# Designing a minibinder against ATP synthase subunit F

The target is subunit F of an archaeal A-type ATP synthase, part of the enzyme's central stalk. Its site is a largely hydrophobic surface of helices and strands, bordered by charged loops.

Target sequence: MKVGVVGDRETAIGFRLAGLTDVYEVKNDEEAVKAINELANNENIAFIIITERIAESIKDKLKNINKVIVEIPDKHGKLERIDPVKELIRKAIGVSMK

The starting binder has 81 residues and lays two helices across this site: DDDDDDIDLEDLMEYNQEVMSKLFKHIQKFAEAIEELDKKDKKKKKKLKEELKEMLDLLIDVLGKFYDSVKKLEELIKDSS

Predicted structure:
Amino acid sequence: MKVGVVGDRETAIGFRLAGLTDVYEVKNDEEAVKAINELANNENIAFIIITERIAESIKDKLKNINKVIVEIPDKHGKLERIDPVKELIRKAIGVSMK
Amino acid sequence: DDDDDDIDLEDLMEYNQEVMSKLFKHIQKFAEAIEELDKKDKKKKKKLKEELKEMLDLLIDVLGKFYDSVKKLEELIKDSS
């Protein structure tokens, strides 16, 4: 099982330097949606890391994705978003994880 | 500081450190969720716990690779100064 990554140039460079291969650099929402769909349909991808700004920009499309989404900041800093990992755990366990 | 205007490597290192910090926080959340499942009825949640452990192991691997990458960036910045 592997990890997929969707991010901007600096994010993609960082993960490629770390040795990951399923890394998509995307420049707009259309590319982001295509990358997310490819990763979601790949049975070798356990979960998808995506930057917060991209996730916010395509949030309506992310709702249809069946794989776990893990969010990280981009080079422009954090966003205030509901963390999908916290929501998954809260719904599955019924406990607040803060 | 006379180090210069080679901001790309230093900016990349600062960003990668921020990514590592967030990945570590995700690891903590998965570890805490696994502990909560151990407190509850394990039989009903065994599949979820196994999924969380797999994701935790993958995140730990990614974090270790990022740490090694950051150490290499630090060496490049020192050598270029």

All structures and binding effects here are computed, not measured. Each trial is compared with the parent sequence, the best design so far. Mutations always name binder residues.

## Along the first helix

What does E18→M + F30→Y do, given that E18 rests on target P73 and F30 on target V85? The pair is predicted to impair binding severely, leaving no reliable complex. One mutation removes a charge and the other brings a hydroxyl to a hydrophobic contact; either could be responsible.

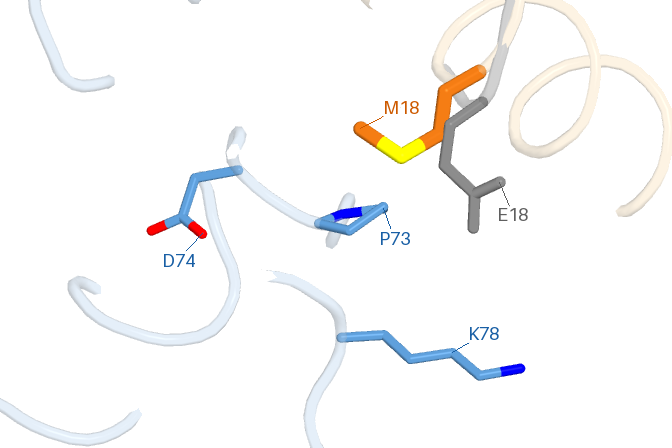
E18→M near target P73, D74 and K78, with the old side chain gray, the new one orange and target residues blue. Here and below, any dashes link polar atoms that lie close in one sampled model; some don't hold up in repeat predictions, and the text doesn't count them.

How does Y15→R + A33→M fare? Y15 lies against target E10, T11 and P73 to K75, hydrogen-bonding to T11 and the P73 backbone, while A33 meets target I89. The change is expected to hurt badly, and no dependable pose emerges. Arginine may be a poor substitute for the ring, or methionine too large.

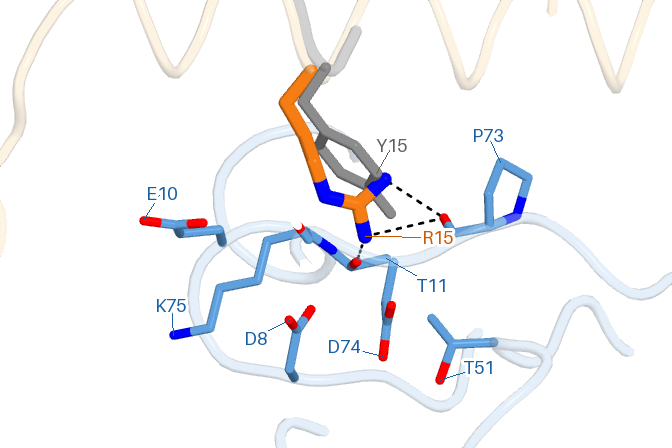
Y15→R among target E10, T11, P73, D74 and K75.

What about E18→D alone, shortening the side chain on target P73? It is predicted to impair binding. D18 keeps no steady contact, and binder K29 leaves target V85, although binder S69 gains target A18. The charge is unchanged, so lost reach is a likely cause.

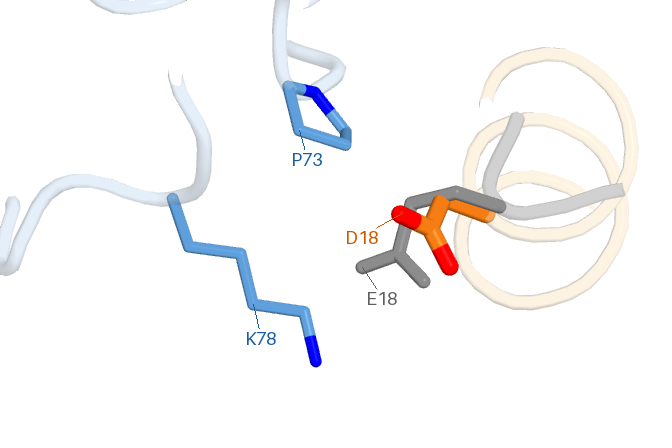
E18→D beside target P73 and K78.

## Across the target's strands

What follows from S21→P + H26→T + L58→M? S21 has no lasting contact, H26 touches target V70 and V85 and hydrogen-bonds to the E71 backbone, and L58 sits against target M1, V3 and F47. The set is predicted to be very damaging, with no trustworthy pose. Proline could disrupt the helix and threonine could lose the hydrogen bond, but neither is tested alone.

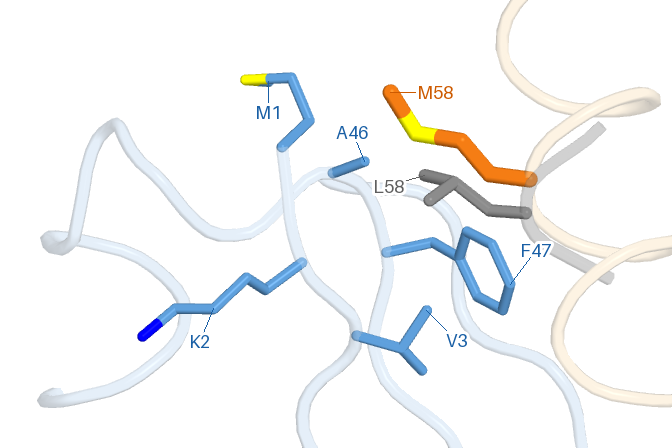
L58→M near target M1, V3 and F47.

How does the second helix take E54→H + M55→S, where E54 meets target M1 and M55 covers target F47 and V68? Predicted binding is greatly impaired, and the binder finds no clear placement. Serine probably leaves the hydrophobic patch uncovered, though histidine may contribute.

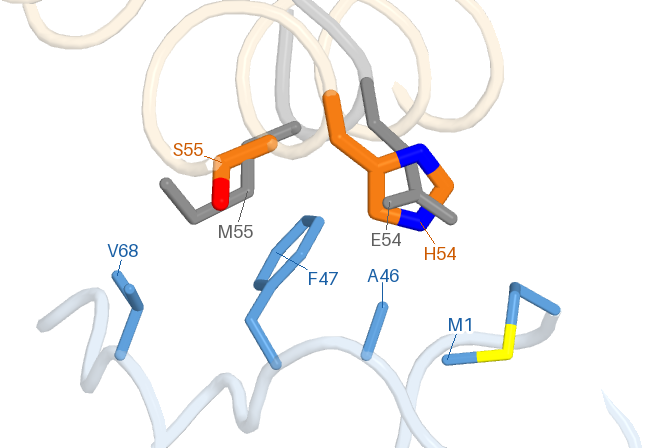
M55→S and E54→H near target M1, F47 and V68.

And A33→S + L58→Y, at the contacts with target I89 and with target M1, V3 and F47? This is expected to hurt greatly, and the pose is uncertain. Both mutations bring hydroxyls to nonpolar surfaces, and tyrosine adds bulk.

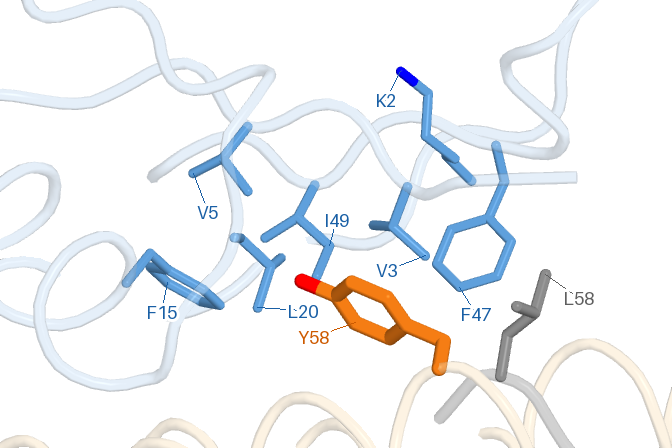
L58→Y, overlaid on the parent's pose, near target V3, L20, F47 and I49.

## Beside the target's helices

What happens with K29→T? The lysine forms a salt bridge with target D83 and touches target V85 and K86, whose positive charge it shares. The mutation is predicted to improve binding and enters the parent sequence. T29 touches only K86. Elsewhere, binder I7 gains target R9 and binder S69 gains target A18, while binder K22 loses its salt bridge to target E52, and binder K25 no longer lies near target K78. Relief of like-charge repulsion may outweigh the lost salt bridges.

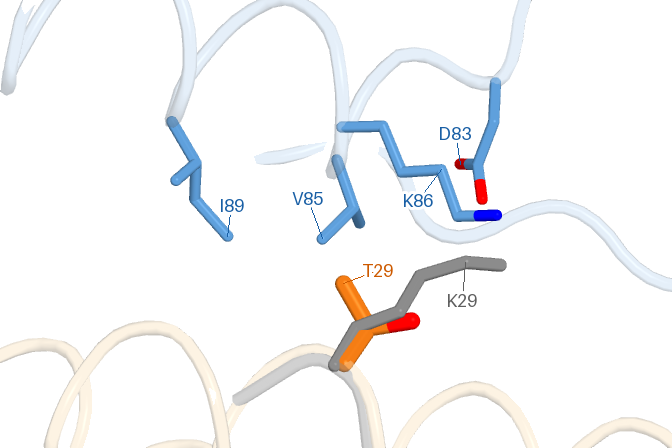
K29→T beside target D83, V85, K86 and I89.

Does E32→Q matter, when E32 only grazes target M97? It is predicted to be tolerated, with no clear gain, so the parent stays. Glutamine grazes the same residue, suggesting that charge matters little here.

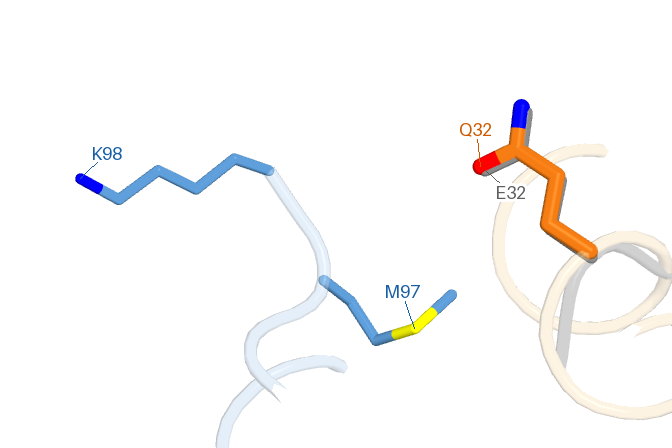
E32→Q near target M97 and K98.

What comes of N16→L + L48→F + S69→T? N16 brushes target G14, L48 touches target A92, and S69 meets target L17 and A18. Together they are predicted to be advantageous, and all are carried forward. L16 settles onto G14 as binder F66 leaves it, F48 keeps A92, and T69 keeps L17. Added nonpolar surface plausibly helps, though no single mutation can take the credit.

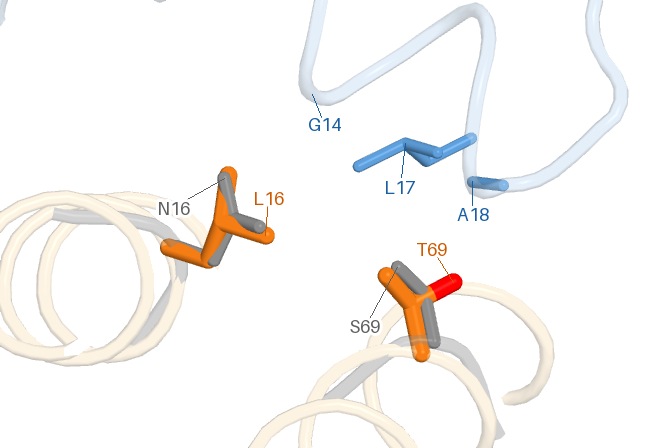
S69→T and N16→L near target G14, L17 and A18.

## Around target F15 and A18

How about V19→Y + L58→F + K65→V? V19 meets target F15 and I72, L58 meets target M1, V3 and F47, and K65 lies on target A18. A large loss of binding is predicted, with no convincing complex. Two new rings may overfill the core of the interface.

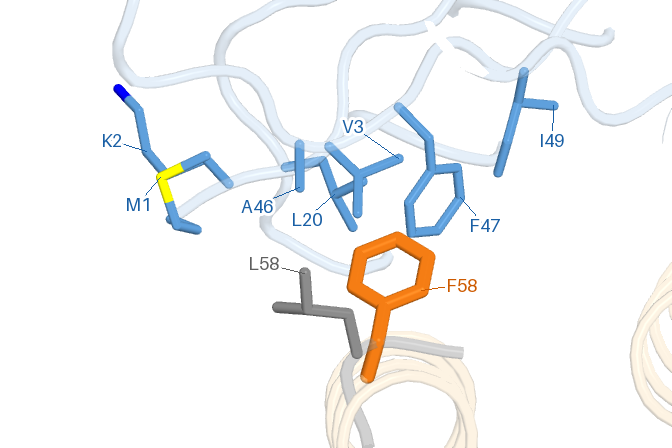
L58→F, overlaid on the parent's pose, near target M1, V3, F47 and I49.

What does F30→M + K65→R do at the contacts with target V85 and A18? The pair is expected to help and joins the parent sequence. M30 keeps V85, R65 stays on A18 and adds a hydrogen bond to its backbone, and the backbone of binder D4 bonds to target R9. The new bonds or methionine's flexibility could explain the gain.

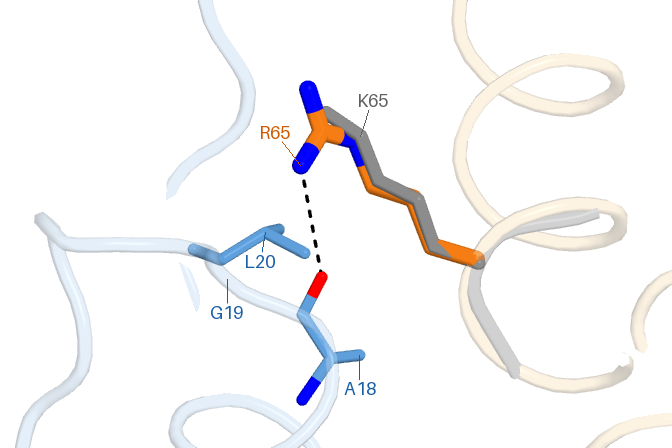
K65→R beside target A18, G19 and L20.

## Lightly touching and outlying positions

What is the effect of L23→F + L56→M + L76→E? L23 skims target I49 and I72, and the other two make no steady target contact. Binding is predicted to be strongly impaired, and no reliable pose forms. The parent's contacts explain little, but crowding or a disturbed binder fold is possible.

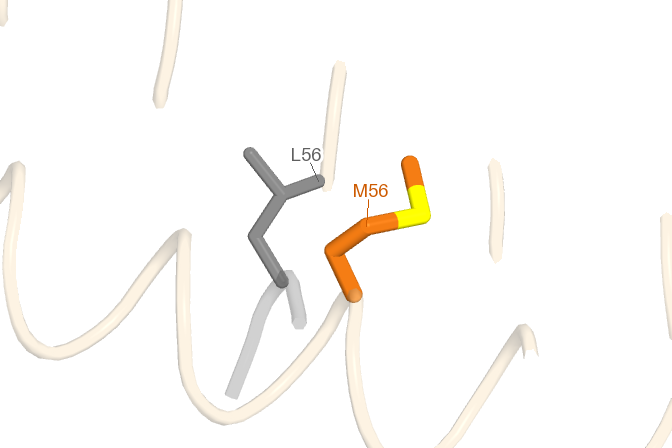
L56→M, overlaid on the parent's pose, with no target residue close enough to draw.

And if the mutations are D5→L + L23→F, with D5 just brushing target R9 and L23 skimming I49 and I72? This too is predicted to be very damaging, without a dependable pose. L23→F is common to both trials, which suggests, without proving, that a ring does not fit here.

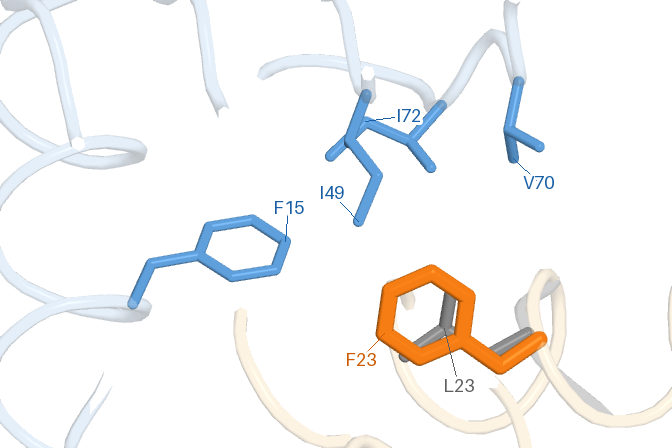
L23→F near target F15, I49, V70 and I72.

What does K45→L do to a loop residue that hydrogen-bonds to the backbone of target A92? Predicted binding is about unchanged, and the parent is retained. L45 only grazes A92, and binder D4 loses its bond to target R9, so neither hydrogen bond seems essential.

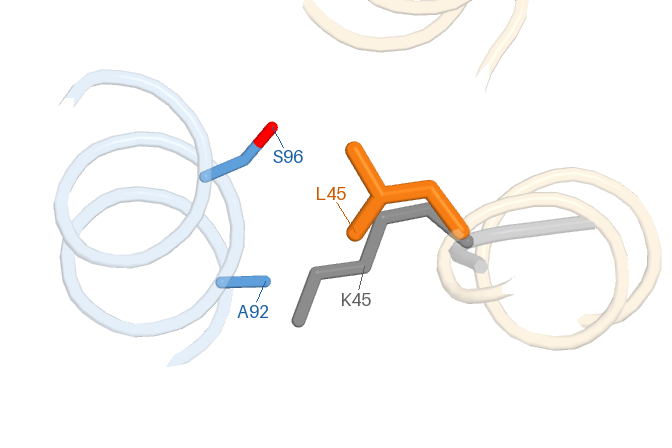
K45→L near target A92 and S96.

How does D3→A + S21→A + K40→R turn out, given that only K40 reaches the target, lightly at I93? The set is predicted to be tolerated but brings no gain and is not kept. R40 rests on target V95, while the alanines make no steady contact, consistent with peripheral roles.

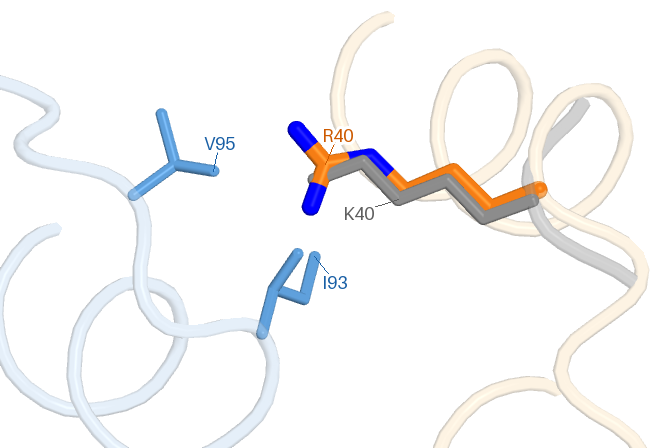
K40→R near target I93 and V95.

## The aromatic contacts

What about Y15→F + L58→M + F66→Y? Y15 hydrogen-bonds to target T11 and P73, L58 covers target M1, V3 and F47, and F66 meets target F15 and A18. The combination is expected to hurt severely, leaving the placement uncertain. It removes a hydrogen-bonding hydroxyl and adds one at a nonpolar contact, though L58→M may also matter.

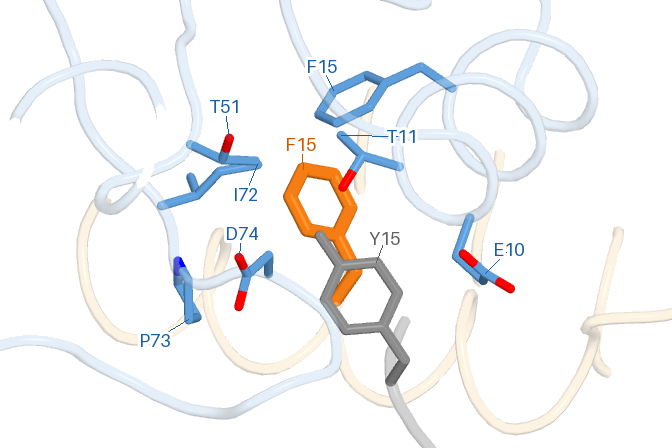
Y15→F, overlaid on the parent's pose, near target E10, T11, P73 and D74.

## What this target wants

The best design carries N16→L + K29→T + F30→M + L48→F + K65→R + S69→T, and is predicted to bind far better than the start, with a confidently modelled interface: DDDDDDIDLEDLMEYLQEVMSKLFKHIQTMAEAIEELDKKDKKKKKKFKEELKEMLDLLIDVLGRFYDTVKKLEELIKDSS

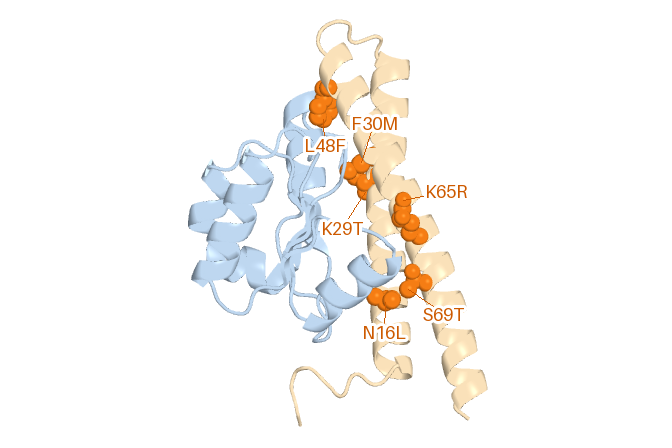
The final complex, with the target pale blue, the binder pale orange and side chains that differ from the start as orange spheres.

The predictions favor nonpolar side chains of the right size at the center: binder V19, V62 and F66 around target F15, and binder M55, L58 and L59 on target F47. On the target's helices, they favor binder L16 on G14, M30 on V85, a small A33 on I89, F48 against L88, I89 and A92, and T69 on L17.

The favored polar contacts are binder Y15 with target T11 and P73, binder H26 with the target E71 backbone, and binder R65 with the target A18 backbone. Position 18 does better with glutamate than aspartate, and position 29, beside target K86, with threonine than lysine. Binder positions 3, 32, 40 and 45 appear forgiving.

The predictions argue against replacing Y15 or L58, placing rings at 19 or 23, adding hydroxyls to nonpolar contacts, and putting proline within a helix. These warnings come from combined mutations, so each remains an inference.